Side-chain swaps in a nanobody against a DUF2490 protein

The starting design is a 121-residue nanobody modelled against a DUF2490 domain-containing protein from Bacteroidota. Its third binding loop, CDR3, lies across the target's strands, while CDR1 and CDR2 meet the strand ends and adjoining loops. All structures and binding outcomes here are predicted rather than measured.

Target: MLRTSLFLFLGILFYCNGFAQIAPPGLGETNTAGWFAFGIKQKLNKKETLQSTSFAGLGTISNPDNANLFQKPSIYVVTEEITHHFKPNWKYSLAASYRWQNKYKTAAPYELDNPKARQEIRFYGKFTYLKSFEKMAYSFTYRPELRFFYNPDFSLPEETTEFRSRLKAQIAFTVNSLKTHKIIAATEALFATNKTEQWDKLKYKESRLSLYYSIAIPKQKITLNMGYMNNILGKKFSKCVHYIAFDVVLKNPFSKK

Starting design: QWQLVESGGGLVQAGGSLRLSCTASGFDFSYAYMGWYRQTAGNEREWVAWISTDGGTSYADSVKGRFTISRDNAKNTVYLQMNSLKPEDTAVYYCAAESPFDIFNWPFDYWGQGTPVTVSS

The two are predicted to dock like this:
């Protein structure tokens, strides 16, 4: 029974994967995507119960008919998130994010569309339970978010606002004795309601599954994360977008020695 | 500024006991996961013991049954009670702390400077 459950779990990880340390954004219907991010995590108080996470990221996508994940730029993201660890196993976050996402035509030669992009201002919260053991850790996160959309000239598009409700489970396994190398797997389900003229009903939109390898370099105060995410779109799981993701995080670069 | 200061090391005869202490400052100790490591010259640091925020413990096979890790959150202190010491336990012992913010992406955030333990035969 336990051996069979372990093999099924490992098999699921190989078929579908998705993750976020600095999470790739959803880039819509394409074949493959790249995500590259840089972030800073900074403790804000002496007790180290408050932390800022600031990051910027760049996403690329393939054309619909190939798998070249570097084919064209897709999205630019900047985010500020403040996290409060209010109990040993509990934290919450509040965040704001700005995003510029290029829009491309669906027919060859896949030129920029008109309007050429969508701007987004996003506000979100996170509520997280987490627990660590010597060789593993897990967490569960609820993330409500409000997304406000604008054309490049800040005029309102047809879809102006989206609310999303996101549920994420994450597990990490320590690979070495010093805990500098970790394998991290995550799954997330996203439900949304959208406003055009009125709000529609909240419905399932997509899932994200990830597998990451994380390398901490404590002397330089950096963490490198490289991984794969599968963004599974729609109820029937009939459309998958494959992401290769890389991020670099500086930890407490402004703290005194 | 986060600091971990070990104490309680020294010279002891085989079969004896020592109690190591590690006092933390500059962070909320009750939120930290704590561990003890040891290192001999020319070798990689070896994990010894670990204690969670809620008191759950684990030990390396080489020390299980002889060593006990504990914590006193009111004193911001983690302890390693080392009984039935063997010459093989001779090492520099390090205290380490892991922040719950980064348990997925970061190893132990902070390390002490170490306290030497010598077990003579």
């Amino acid at each position: 029974m336990l051996r069979t459950s372990l093999f099924l779990f490992l098999g699921i990880l190989f078929y579908c994967n998705g993750f976020a340390q600095i999470a790739p954004p959803g880039l819509g219907e394409t074949n493959t995507a790249g995500w590259f991010a840089f972030g800073i995590k900074q403790k804000l108080n002496k007790k180290e119960t408050l932390q800022s996470t600031s990051f910027a990221g760049l996403g690329t996508i393939s054309n619909p008919d190939n798998a070249n994940l570097f084919q064209k730029p897709s999205i630019y993201v900047v985010t500020e998130e403040i996290t409060h660890h209010f109990k040993p196993n509990w934290k919450y976050s509040l965040a704001a994010s700005y995003r510029w996402q290029n829009k491309y035509k669906t027919a060859a030669p896949y030129e920029l569309d008109n309007p050429k992009a969508r701007q987004e201002i996003r506000f979100y919260g996170k509520f997280t339970y987490l627990k660590s053991f010597e060789k593993m850790a897990y967490s569960f996160t609820y993330r409500p978010e409000l997304r406000f959309f604008y054309n490049p000239d800040f005029s309102l598009p047809e879809e102006t606002t989206e609310f999303r409700s996101r549920l994420k489970a994450q597990i990490a396994f320590t690979v070495n004795s010093l805990k500098t190398h970790k394998i991290i797997a995550a799954t997330e389900a996203l439900f949304a309601t959208n406003k055009t003229e009125q709000w529609d009903k909240l419905k399932y939109k997509e899932s994200r599954l990830s597998l990451y390898y994380s390398i901490a370099i404590p002397k330089q105060k950096i963490t490198l994360n490289m991984g794969y995410m599968n963004n599974i779109l729609g109820k029937k799981f009939s459309k998958c977008v494959h992401y290769i993701a890389f991020d670099v995080v500086l930890k407490n670069p402004f703290s005194k020695k | 500024q986060w600091q971990l200061v070990e104490s309680g090391g020294g010279l002891v005869q085989a079969g004896g006991s020592l109690r190591l202490s590690c006092t933390a400052s500059g962070f909320d100790f009750s939120y930290a996961y704590m561990g003890w490591y040891r290192q001999t010259a020319g070798n990689e640091r070896e994990w010894v013991a670990w204690i969670s925020t809620d008191g759950g413990t684990s030990y390396a096979d080489s020390v299980k049954g002889r060593f006990t890790i504990s914590r006193d959150n009111a004193k911001n202190t983690v302890y390693l009670q080392m009984n039935s010491l063997k010459p093989e336990d001779t090492a520099v012992y390090y205290c380490a702390a892991e922040s719950p913010f980064d348990i997925f992406n970061w190893p132990f955030d902070y390390w002490g400077q170490g306290t030497p333990v010598t077990v003579s035969s």

Residues are numbered sequentially along each chain, not by an antibody scheme. Each step alters the best design so far, initially the starting design.

Consider Y31Q in CDR1. The binder's Y31 rests against target T49, H85, F86, K87 and P88 and hydrogen-bonds to the backbone of F86 and K87. Predicted affinity is lowered, so tyrosine stays. Glutamine hydrogen-bonds to H85 and still touches K87 and P88, but loses T49 and F86. It probably covers this patch less well than a broad ring does.

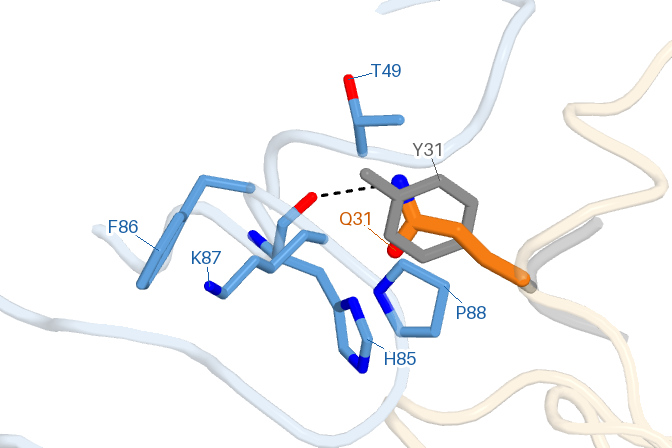
Y31Q is shown with the old side chain gray, the new one orange, and target T49, H85, F86, K87 and P88 blue. These views use one predicted model apiece and draw its polar contacts as dashes; some don't hold up in repeat predictions, and the text doesn't count them.

The next step pairs P100L with W106T in CDR3. P100 touches target H85, while W106 lies against target K221, I222, T223 and K251. The change seems to do nothing to predicted binding and is dropped. Leucine touches target P88, and threonine hydrogen-bonds to K251 while preserving a backbone hydrogen bond to target K182. The new contacts may offset the lost packing.

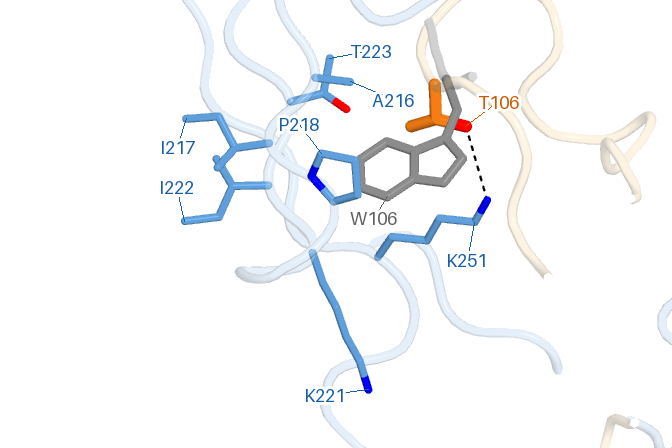
W106T is shown near target K221, I222, T223 and K251.

Y31W comes with W50Y in CDR2. Y31 covers the target patch around H85, and W50 sits against target S132, F133 and E134. Relative to the best design so far, the pair is predicted to make an equivalent binder and is not kept. W31 covers the same patch without tyrosine's hydrogen bonds, while Y50 hydrogen-bonds to S132 and retains F133 and E134. Either ring may serve at each site, though opposing effects could cancel.

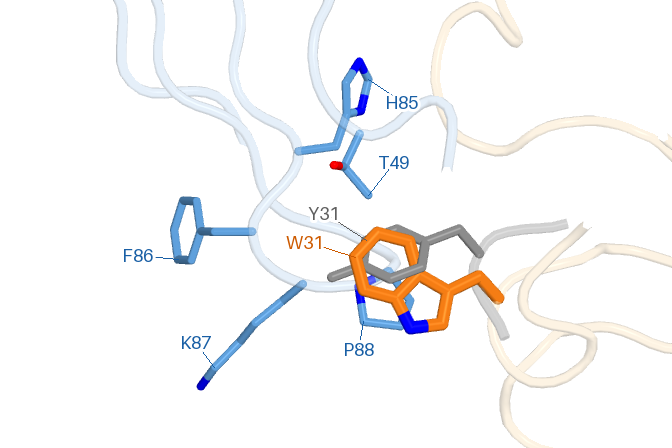
Y31W is shown against target T49, H85, F86, K87 and P88.

G26A in CDR1 accompanies F108L in CDR3. G26 grazes target K46, and F108 leans on target K179. The predicted outcome is a gain of affinity, and both swaps carry forward. Alanine only brushes target K46 and K47, and leucine stays against K179. Elsewhere, binder Y33 reaches target K131 and binder E98 hydrogen-bonds to target S132. The loops may settle better, but neither swap can be credited alone.

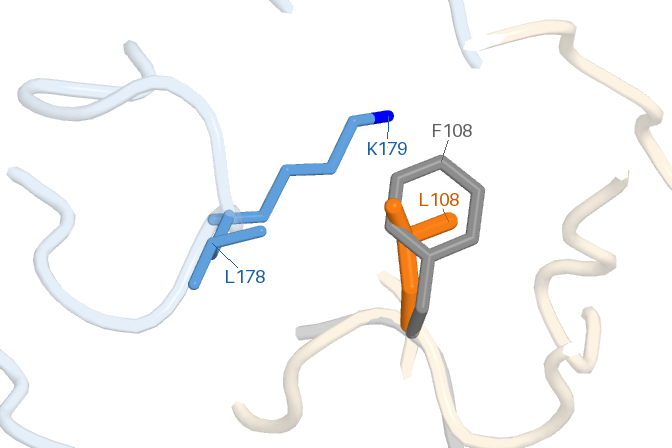
F108L is shown beside target L178 and K179.

L108D puts a charge in place of the leucine resting on target K179. This swap seems to hurt modelled binding, so leucine remains. Aspartate leaves K179 to form a salt bridge with target K251, while binder D109 loses its own bridge to that lysine and binder W106 loses its backbone bond to target K182. The new charge pair apparently just displaces an existing one, at the cost of other contacts.

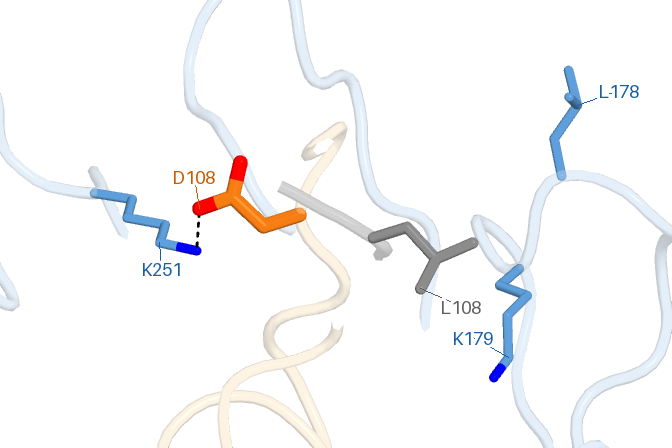
L108D is shown with target L178, K179 and K251.

F104I shrinks a CDR3 side chain lying on target strand residues A137, Y138, S139, Q170, I171, A172 and I184. With this swap, computed affinity holds, and F104 is retained. Isoleucine reaches all of these except S139 and I171, which suggests that a branched hydrophobic side chain fills enough of the site.

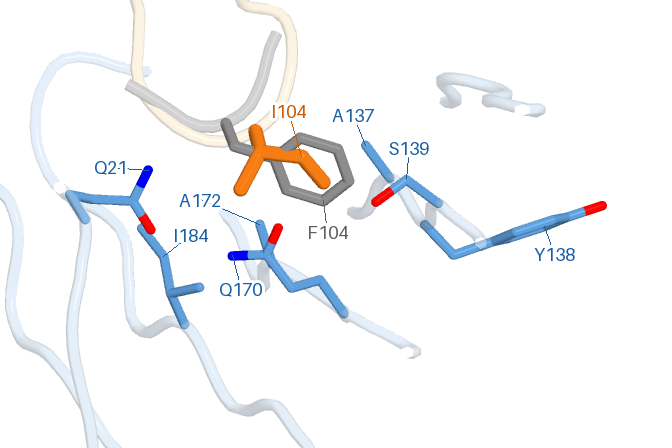
F104I is shown among target A137, Y138, S139, Q170, A172 and I184.

Consider D102K in CDR3, where the aspartate now forms a salt bridge with target K41. Relative to the best design so far, predicted affinity is sharply lowered, and the swap is rejected. The binder cannot be placed reliably, so there are no new contacts to read. A plausible cause is that reversing the charge turns attraction to nearby target lysines into repulsion.

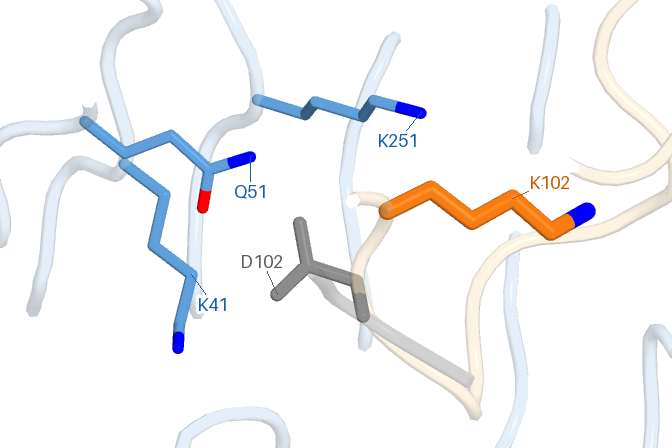
D102K is shown with target K41, Q51 and K251.

In CDR2, S52D replaces a serine that only skims target K131 and S132. The change seems to help predicted binding and joins the best design so far. Aspartate settles against K131 and forms a salt bridge, while binder W50 gains a hydrogen bond to the S132 backbone. The likely benefit is a charge pair where serine offered little.

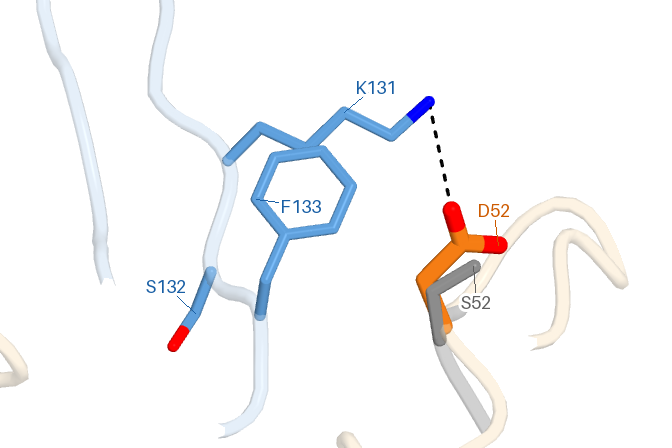
S52D is shown beside target K131, S132 and F133.

Y33Q removes a CDR1 ring that touches target K131 and S132 and hydrogen-bonds to target N89 and the S132 backbone. The swap makes an equivalent binder in the prediction and is set aside. Glutamine keeps only the packing against S132. Contacts gained elsewhere, including binder T53 with target P88, may compensate.

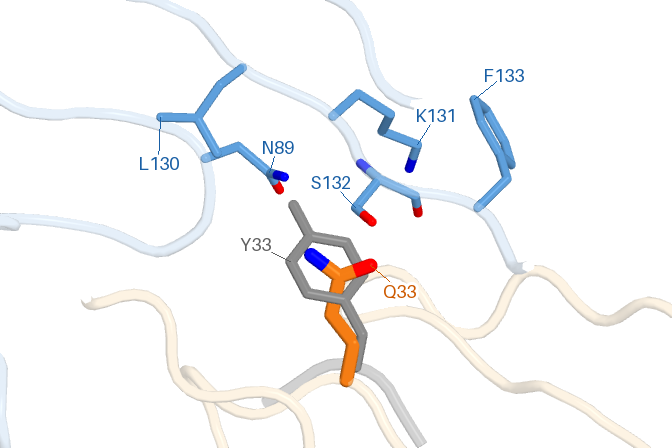
Y33Q is shown near target N89, K131 and S132.

S99N lengthens a CDR3 residue that currently hydrogen-bonds to target E48. The predicted outcome is no change in affinity, so serine stays. Asparagine also bonds to E48, suggesting that either small polar side chain can do the job.

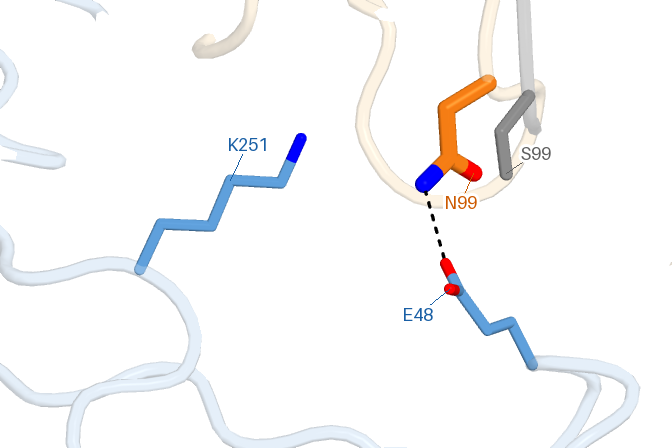
S99N is shown with target E48 and K251.

F101Y adds a hydroxyl to a CDR3 ring that now lies against target K41, Q42, K43, Q51 and K251. This seems not to matter for computed binding, and phenylalanine remains. Tyrosine instead touches target E48, and its backbone hydrogen-bonds to target H85. This region may accommodate a ring in more than one arrangement.

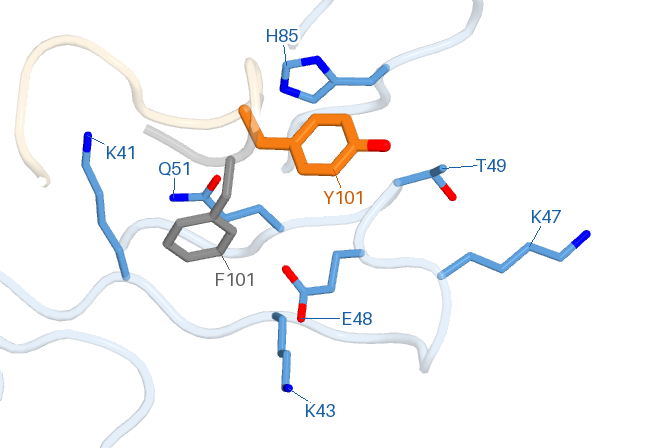
F101Y is shown among target K41, K43, E48, Q51 and H85.

Y31D puts a short acid in place of the CDR1 ring spanning target T49 and H85 through P88. As a result, expected affinity decreases steeply, and the swap is discarded. Aspartate touches only H85 and makes none of tyrosine's hydrogen bonds. It is probably too small to cover the patch, and its charge may be costly to shield from water.

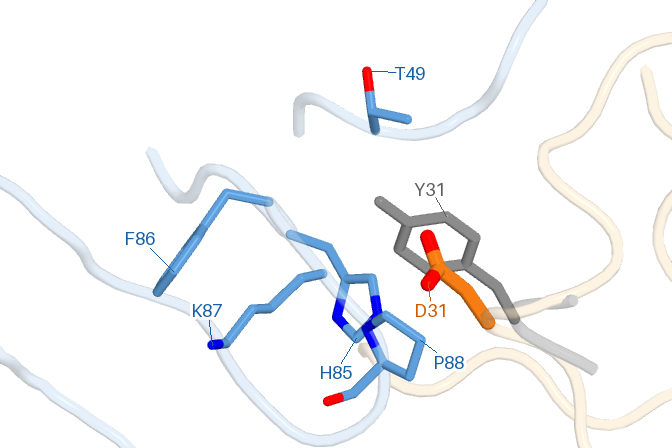
Y31D is shown against target T49, H85, F86, K87 and P88.

Consider T53N in CDR2, where threonine hydrogen-bonds to target N89. Predicted affinity is neither raised nor lowered, and threonine is kept. Asparagine bonds to the same loop residue, which likely explains why the two are interchangeable.

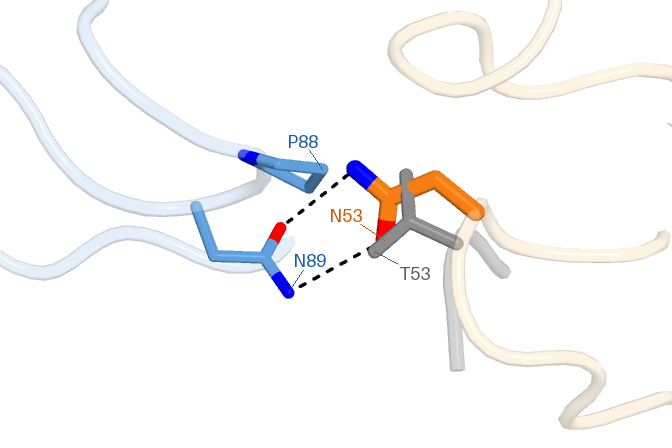
T53N is shown beside target P88 and N89.

D28T replaces a CDR1 aspartate that makes only glancing contact with target K47. The change seems to help modelled binding and is carried forward. Threonine hydrogen-bonds to the K47 backbone through both its side chain and its own backbone. A close fit to this loop's main chain appears more useful than an opposite charge loosely placed near the lysine.

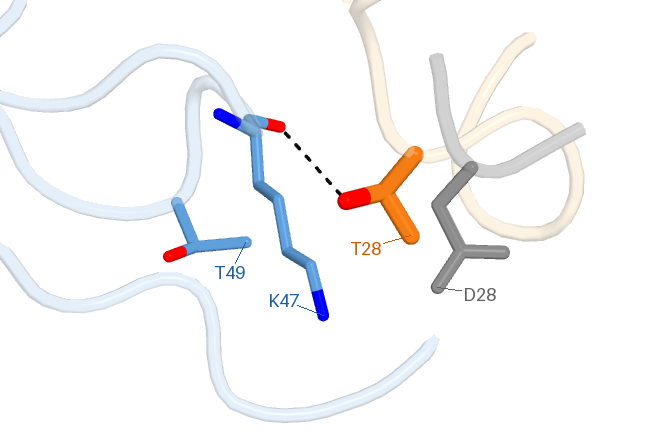
D28T is shown near target K47 and T49.

Y31R puts a long, positive side chain where tyrosine covers target T49 and H85 through P88. Relative to the best design so far, this is predicted to make a poorer binder, so tyrosine stays. Arginine touches T49 and H85 and hydrogen-bonds to H85 and the F86 backbone, but loses K87 and P88. As with glutamine, hydrogen bonds seem unable to replace a ring's coverage.

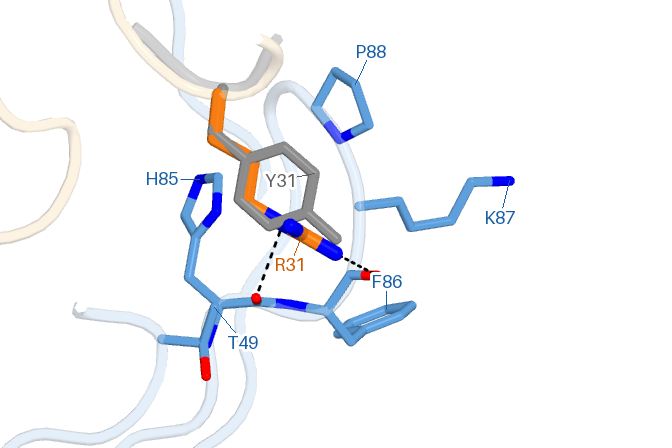
Y31R is shown against target T49, H85, F86, K87 and P88.

The best design overall carries G26A, D28T, S52D and F108L. It is predicted to bind far better than the starting design, and its interface is modelled with confidence.

Final design: QWQLVESGGGLVQAGGSLRLSCTASAFTFSYAYMGWYRQTAGNEREWVAWIDTDGGTSYADSVKGRFTISRDNAKNTVYLQMNSLKPEDTAVYYCAAESPFDIFNWPLDYWGQGTPVTVSS

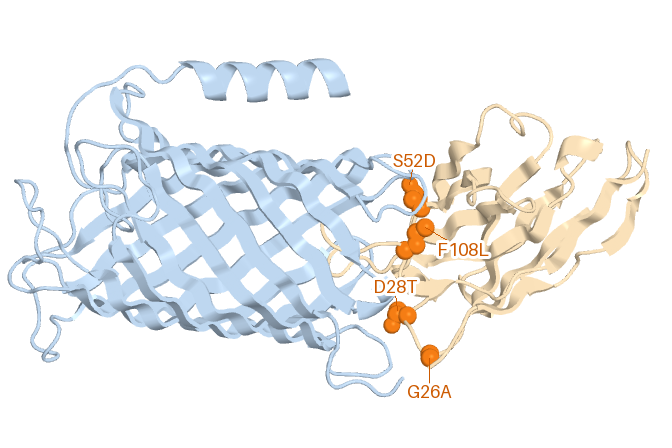
The final complex is shown with the target pale blue, the binder pale orange and side chains that differ from the start as orange spheres.

Against this target, the predictions favor an aromatic ring at binder position 31, covering target T49 and H85 through P88. They favor acids that pair directly with lysines, as binder D52 does with target K131 and binder D102 with target K41. They also favor threonine at binder position 28, bonded to the target's K47 backbone, and binder A26 and L108 taken together. Hydrophobic CDR3 residues, including F101 and F104, cover the target's strands, with room for tyrosine at 101 or isoleucine at 104. Small polar side chains suit binder positions 53 and 99, and 33 tolerates glutamine. The swaps to avoid in the binder are glutamine, arginine and especially aspartate at 31, lysine at 102, and aspartate at 108, where it appears to compete for a target lysine that already has a partner.